A nanobody against a Flavobacteriaceae fibronectin type-III domain-containing protein

How does a binder cover a patch of aromatic and aliphatic side chains while accommodating the amides and charges scattered among them? That is the problem posed by this mostly β-strand site on a fibronectin type-III domain-containing protein from Flavobacteriaceae.

The target sequence, possibly one domain of the protein: MKIFKNKFNFLLFSLLLGFVLNSCSSDDDGSIANQAPNNFNVVDVANDADLQLQLSWETATDPEGDAISYQVYLDTQNPPQMAIANNLNATTYSIQTDLQPETTYYWMVIAKDANGNTTQSNIDTFTTRELTTGETLIGKWYFESQAGSPPLSECKKNAFINFTDDFFFQLSNYDEDINGDCTLLNSLNGTYQVIDRFQFEISVNGNTEVWNIQTISSTELVVNYNGIIITFIKEE

The starting nanobody: QVQLVESGGGLVQAGGSLRLSCAASGFTFSPALMAWYRQAPGKEREWVAAIIVDTGETKYADSVKGRFTISRDNAKNTVYLQMNSLKPEDTAVYYCYVYSFLDYWGQGTQVTVSA

Structure prediction before any mutation:
């Protein structure tokens, strides 16, 4: 494109007036588009990505030196349609909410100059990691069953363990009183630590116990407690 | 391991008394409720008395109310059943029961009340 402009300008310069001879058409390529920001790329996010990310991209430059602002798009569609940040002056953006685990995302950045011209980056894709055992464990779990025992009463199923994101736990026990009313019998408080994907440790009043996870999902926890299989259901 | 050890059963004449004990140990979680159940030959196991550990509140089956008293030694995790004015129909195997996250049962102790 510039080569044709140089050839055309070179001819005009030879005529000493310079301004009149620039009227000749050269190509259909649309030389006015040179006011948009220069092409730029985002920094690739590796797969197995964390759920809390800082996105980053190359600085887009304006051919005329105008200030550049950025808009960030991220969602599960390709191309991404959800704007998650607008009018940024920086080339980084920290995602404000946790991403979904085991989810494929697409993202891109739009650079905009002061005149409203835009340039889109490449589209990047990444898949987030699964939740860790510790992350999956966080929340309230209702006692559902004990293998080899009769079905639990609906009252006893109000019993729960609760694991907080700051490593505390609560155990609350329920049963019916003499009138048949479902009653909280006690609450026990302590701390916990995840040892690995198969074990966690609880501490109550200086006493420590290791629990063995048989299976865990977003809805169900099965533990082997001294040879007894116990099933919990996660609160929604 | 959790262990429940019952004692104090035996043979007694009608109108007599016995005191059952259950020593509970090996809990990571403090018991929420401790109780006694009984089972006579050919009958279903039935609830007799319970104590709520945190409040000390006690409850009794109608068939034993006024005659039996459940109590607990908090320091030792031991539950007692004082059985007074015993009747032949009180003859059964008596089971200690502890609720602490799980249901725990003792092996049982025989009580026989002769006419």
């Amino acid at each position: 494109m510039k080569i044709f402009k140089n050839k055309f300008n070179f001819l005009l310069f030879s005529l000493l007036l310079g301004f009149v001879l620039n009227s000749c058409s050269s190509d259909d390529d649309g030389s006015i588009a040179n006011q948009a920001p220069n092409n730029f790329n985002v920094v690739d996010v590796a797969n197995d990505a964390d759920l809390q990310l800082q996105l980053s991209w190359e600085t887009a430059t304006d051919p005329e030196g105008d200030a550049i602002s950025y808009q960030v798009y991220l969602d599960t569609q390709n191309p991404p349609q959800m704007a998650i940040a607008n009018n940024l002056n920086a080339t980084t953006y920290s995602i404000q909410t946790d991403l979904q685990p085991e989810t494929t995302y697409y993202w891109m950045v739009i650079a905009k100059d002061a005149n409203g011209n835009t340039t889109q980056s490449n589209i990047d894709t990444f898949t987030t990691r699964e939740l860790t055992t510790g992350e999956t464990l966080i929340g309230k779990w209702y006692f559902e069953s004990q293998a080899g025992s009769p079905p639990l009463s609906e009252c006893k199923k109000n019993a729960f363990i609760n694991f907080t994101d700051d490593f505390f736990f609560q155990l609350s026990n329920y049963d019916e009183d003499i009138n048949g009313d479902c009653t909280l019998l006690n609450s026990l408080n302590g701390t916990y630590q995840v040892i690995d994907r198969f074990q966690f440790e609880i501490s109550v009043n200086g006493n420590t116990e290791v629990w063995n996870i048989q299976t865990i999902s977003s809805t169900e926890l099965v533990v082997n407690y001294n040879g007894i299989i116990i099933t919990f259901i996660k609160e929604e | 391991q959790v262990q429940l050890v019952e004692s104090g059963g035996g043979l007694v004449q009608a109108g007599g008394s016995l005191r059952l004990s259950c020593a509970a140990s090996g809990f990571t979680f403090s018991p929420a409720l401790m109780a006694w159940y009984r089972q006579a030959p050919g009958k279903e196991r039935e609830w007799v008395a319970a104590i709520i550990v945190d409040t000390g509140e006690t409850k009794y089956a109608d068939s034993v109310k006024g005659r039996f008293t459940i109590s607990r030694d908090n320091a030792k995790n031991t539950v007692y059943l004082q059985m007074n004015s015993l009747k032949p129909e009180d003859t059964a195997v008596y089971y200690c029961y502890v609720y602490s996250f799980l249901d725990y049962w003792g092996q049982g102790t025989q009580v026989t009340v002769s006419a």

Numbering runs sequentially along each chain rather than by an antibody scheme. All structures and binding changes here are computed by a model, not measured. Each trial is compared with the reference, the best design so far, which begins as the starting nanobody.

1. The binder's Asp103, in CDR3, forms a salt bridge with the target's Lys156. Does D103S help or harm predicted binding? It harms it. The model can no longer place the binder with confidence. Serine is short and uncharged, so it probably gives up the ion pair without reaching anything in exchange.

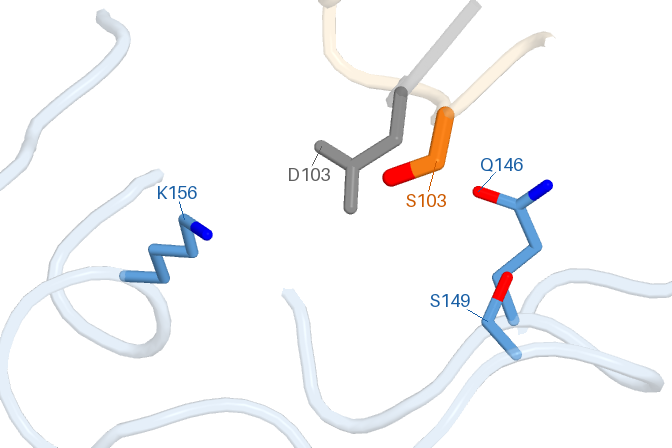
D103S near the target's Gln146, Ser149 and Lys156, with the old side chain gray, the new one orange and target residues blue. Only one of the repeated predictions is pictured each time, with dashes for its possible hydrogen bonds; the text goes by what most predictions agree on, which may be fewer bonds.

2. The binder's Tyr104, in CDR3, only grazes the target's Tyr225. What is the predicted verdict on Y104L? Beneficial, and this becomes the reference. Leucine merely brushes the target's Ile228, but the backbone of binder Asp103 gains a hydrogen bond to target Gln146. In CDR1, Phe29 trades the target's Phe169, Leu171 and Trp211 for Asn207 and Glu209. The smaller side chain may help indirectly, by letting the loops settle differently.

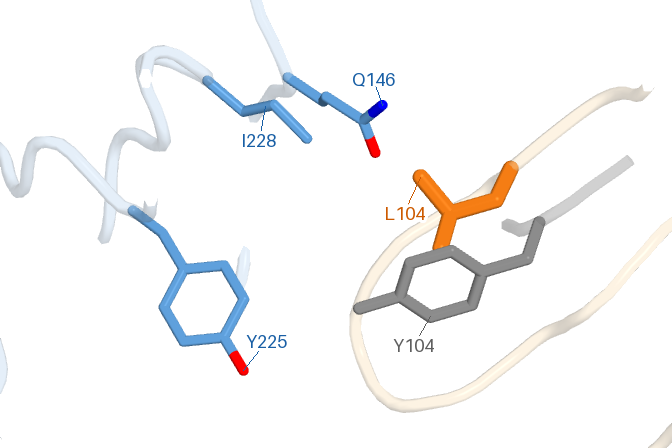
Y104L with the target's Gln146, Tyr225 and Ile228.

3. The binder's Tyr99, in CDR3, lies against the target's Lys156, Asn173 and Leu185 and hydrogen-bonds to the backbone of Tyr174. Is predicted binding stronger or weaker with Y99V? Weaker. Valine keeps only Leu185, and new contacts elsewhere, including a backbone hydrogen bond from binder Ser100 to target Asn173, do not compensate. The position seems to need tyrosine's reach, its hydroxyl, or both.

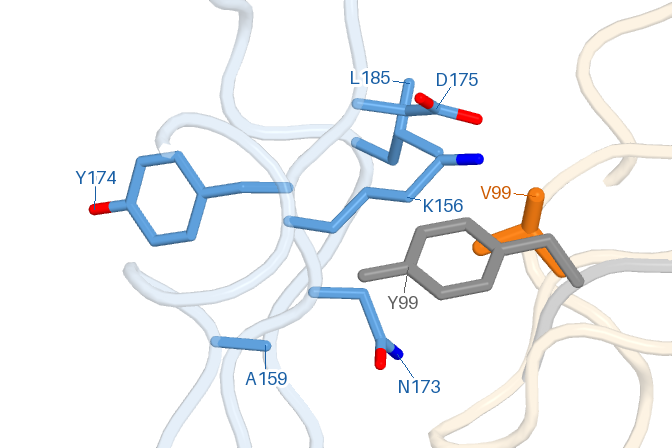
Y99V with the target's Lys156, Asn173, Tyr174 and Leu185.

4. The binder's Phe101, in CDR3, nestles among the target's Leu171, Trp211, Tyr225 and Ile230, while its backbone hydrogen-bonds to Asn173. Is F101G expected to help or harm binding? It harms it. The hydrogen bond survives, but the ring's packing is gone and binder Phe29 loses touch with target Asn207. In this reference, the vacated hydrophobic surface apparently goes uncovered.

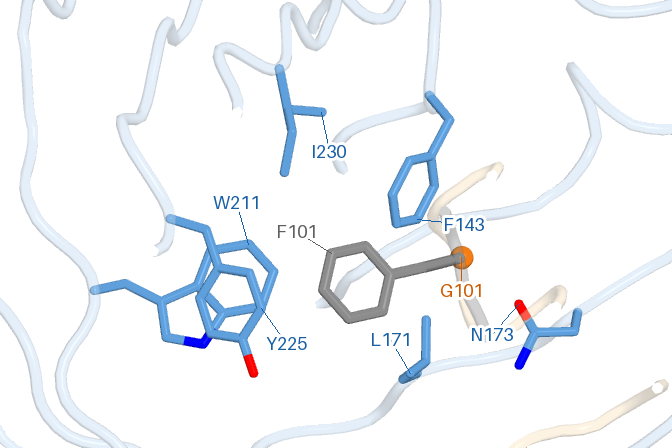
F101G with the target's Leu171, Asn173, Trp211, Tyr225 and Ile230.

5. The binder's Ser100, in CDR3, makes only glancing contact with the target's Asn173. How does the model judge S100E? Strongly detrimental, with no reliable binding arrangement. That leaves no contacts to explain the result, though a long, charged side chain may be hard to fit between neighbors that both press against the target.

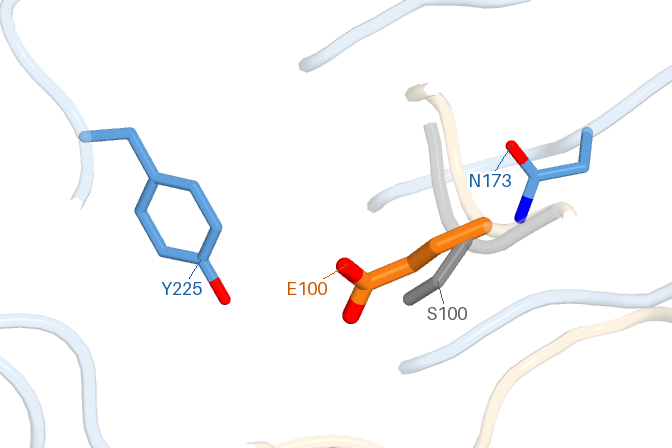
S100E with the target's Asn173 and Tyr225.

6. The binder's Leu33, in CDR1, rests on the target's Leu185. Is the L33I variant predicted to bind more strongly or more weakly? Far more weakly, and its placement becomes uncertain. Isoleucine is just as hydrophobic but branches closer to the backbone, so shape is the likely problem, either at the interface or within the nanobody.

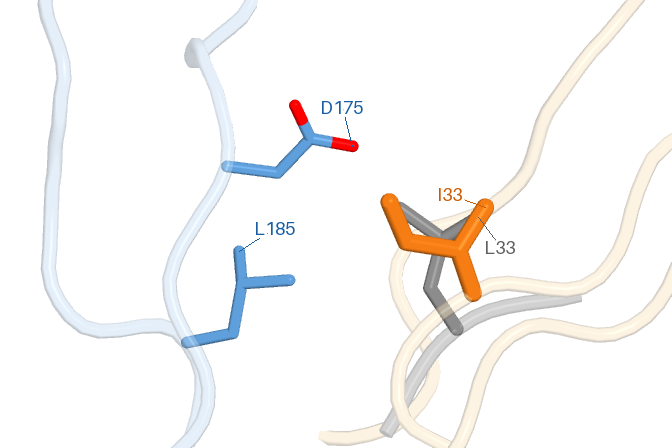
L33I with the target's Asp175 and Leu185.

7. The binder's Ala32, also in CDR1, sits against the target's Asn173 and Leu185. Does A32G help or harm modelled binding? It harms it. Glycine loses both contacts and only skims the target's Asn186. The methyl group probably fills a small gap, and may also steady the loop.

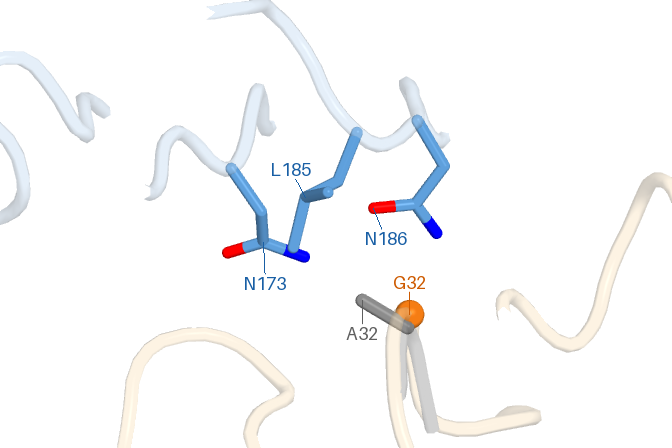
A32G with the target's Asn173, Leu185 and Asn186.

8. The binder's Ser30, in CDR1, has only a faint contact with the target's Asn186. What is the computed verdict on S30A? Neutral, so the reference stands. Alanine makes the same faint contact, suggesting that the hydroxyl contributes little.

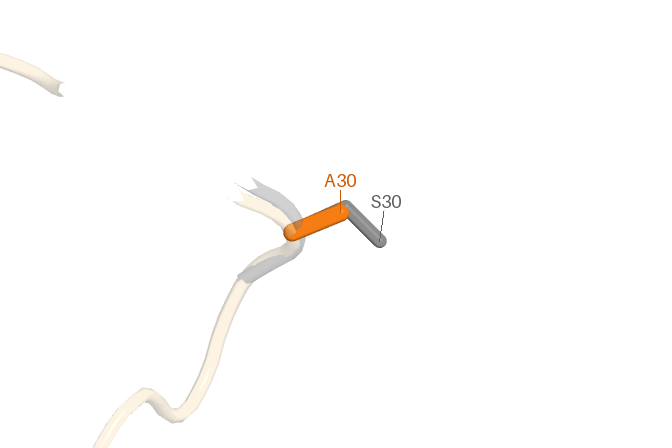
S30A, with no target residue close enough to be drawn.

9. The binder's Asp103 now has both its salt bridge to the target's Lys156 and a backbone hydrogen bond to Gln146. Is predicted binding stronger or weaker with D103Q? Stronger, and the substitution joins Y104L in the reference. Glutamine keeps the backbone bond and reaches the target's Leu152. The salt bridge disappears, as do the hydrogen bonds from binder Tyr97 to target Lys156 and from binder Tyr99 to target Tyr174. A negative charge is therefore dispensable here. Glutamine's length plausibly provides packing that serine could not, although serine was tried in an earlier reference.

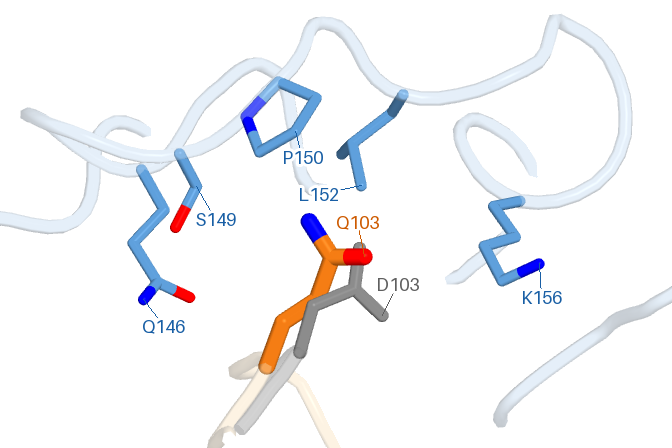
D103Q with the target's Gln146, Leu152 and Lys156.

10. The binder's Lys59, in CDR2, hydrogen-bonds to the backbone of the target's Glu176. Does K59G help or harm predicted binding? Neither, really, and it is not kept. Glycine makes no lasting contact, while binder Tyr99 regains its bond to the backbone of target Tyr174. That may offset the loss, or the flexible lysine's bond may simply be worth little.

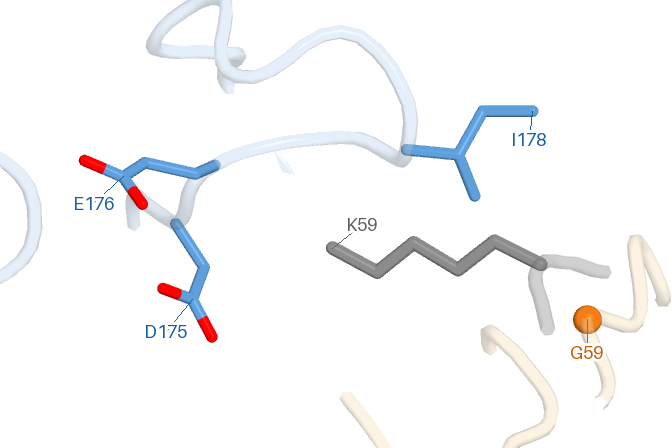
K59G with the target's Asp175, Glu176 and Ile178.

11. The binder's Tyr97, at the base of CDR3, now only brushes the target's Lys156. What verdict does the model give Y97W? Strongly detrimental. Tryptophan touches Lys156 just as lightly, but binder Thr28 and Phe29 lose their contacts with target Glu209, and binder Tyr99 comes off target Leu185. The bulkier ring may disturb how the loops sit on the target.

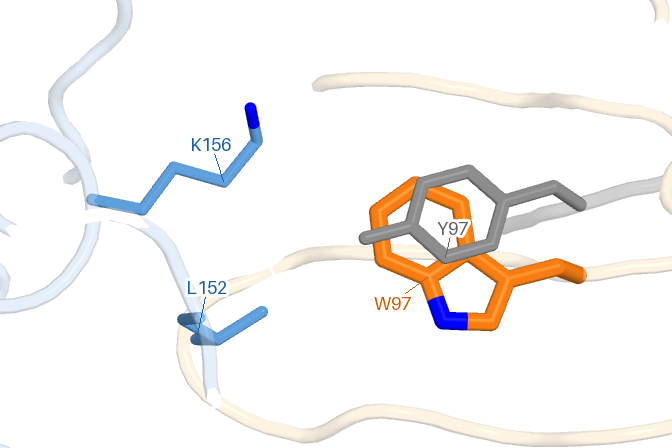
Y97W with the target's Leu152 and Lys156.

12. The binder's Glu57, in CDR2, has no persistent target contact, while its Phe101 still packs against the target's Leu171, Trp211, Tyr225 and Ile230. Is E57D/F101G predicted to bind more strongly or more weakly? More strongly, and both substitutions enter the reference. Asp57 makes no steady contact either, and Gly101 keeps only the backbone bond to target Asn173. This time, however, binder Phe29 leaves the target's Asn207 and Glu209 for Phe169, Leu171 and Trp211, perhaps covering part of the surface that Phe101 vacates. Neither substitution can take the credit alone: E57D is never tested separately, and the reference has gained Gln103 since trial 4.

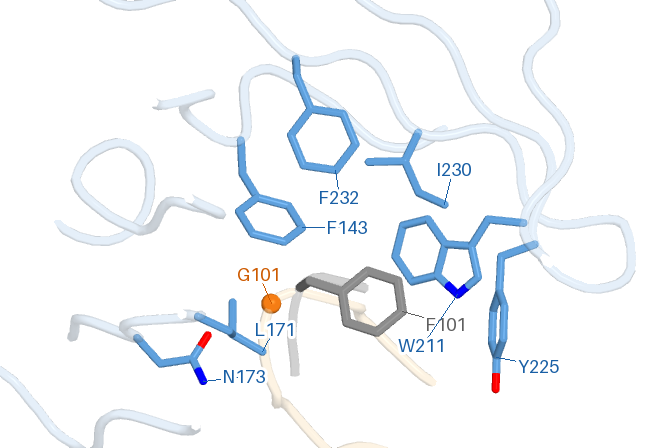
F101G from the E57D/F101G pair, with the target's Leu171, Asn173, Trp211, Tyr225 and Ile230.

13. The binder's Phe27, in CDR1, grazes the target's Asn207, and its Asp54, in CDR2, grazes Leu185 and Asn186. Is F27Y/D54S expected to help or harm binding? Neither, so the reference is unchanged. Tyr27 has no steady contact, Ser54 hydrogen-bonds to the backbone of target Leu185, and binder Leu33 picks up target Asp175. These peripheral changes may each be minor, or they may cancel.

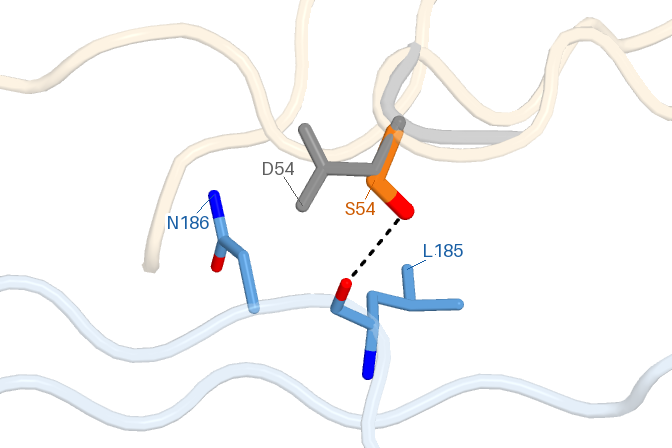
D54S from the F27Y/D54S pair, with the target's Leu185 and Asn186.

14. The binder's Leu102, in CDR3, leans on the target's Tyr225 and Ile230. What is the predicted verdict on L102Y? Neutral, and leucine stays. Tyrosine keeps both partners and adds Ile228, while the binder's Val2 meets target Asn226 and its Thr28 and Phe29 meet Asn207. Phe29, though, withdraws from the target's Phe169, Leu171 and Trp211, so gains and losses may balance.

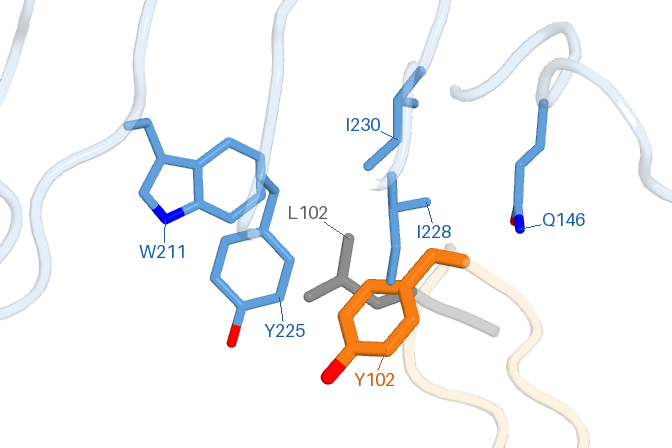
L102Y with the target's Trp211, Tyr225, Ile228 and Ile230.

The best design overall comes from trial 12 and carries E57D/F101G/D103Q/Y104L. Its predicted binding is far better than the starting nanobody's, and its interface is modelled with confidence.

Its sequence: QVQLVESGGGLVQAGGSLRLSCAASGFTFSPALMAWYRQAPGKEREWVAAIIVDTGDTKYADSVKGRFTISRDNAKNTVYLQMNSLKPEDTAVYYCYVYSGLQLWGQGTQVTVSA

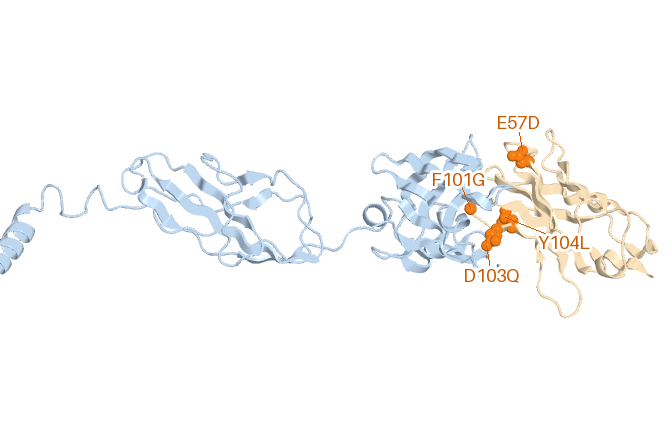
The final complex, with the target pale blue, the binder pale orange and the side chains that differ from the start as orange spheres.

What, then, does this target want from a binder? The predictions favor hydrophobic cover for the patch formed by its Phe169, Leu171, Leu188, Ile202, Val204 and Trp211. The binder's Phe29 supplies this, with Thr28 hydrogen-bonding to target Glu209 alongside, although neither is tested by substitution. Around the target's Asn173 and Leu185, the favored binder residues are alanine at 32, leucine at 33 and tyrosine at 99. Binder position 101 offers a backbone hydrogen bond to Asn173, and glycine is favored there only in the company of Asp57 and Gln103. Leucine or tyrosine at 102 suits the target's Tyr225 and Ile230. A long, neutral glutamine at 103 suits its Gln146, Ser149 and Leu152, and leucine is preferred to tyrosine at 104.

The predictions argue against trimming the binder's Ala32 or Tyr99, placing serine at 103, or introducing isoleucine at 33, tryptophan at 97 or glutamate at 100. They tolerate the changes tried at binder positions 30 and 59, and the paired change at 27 and 54.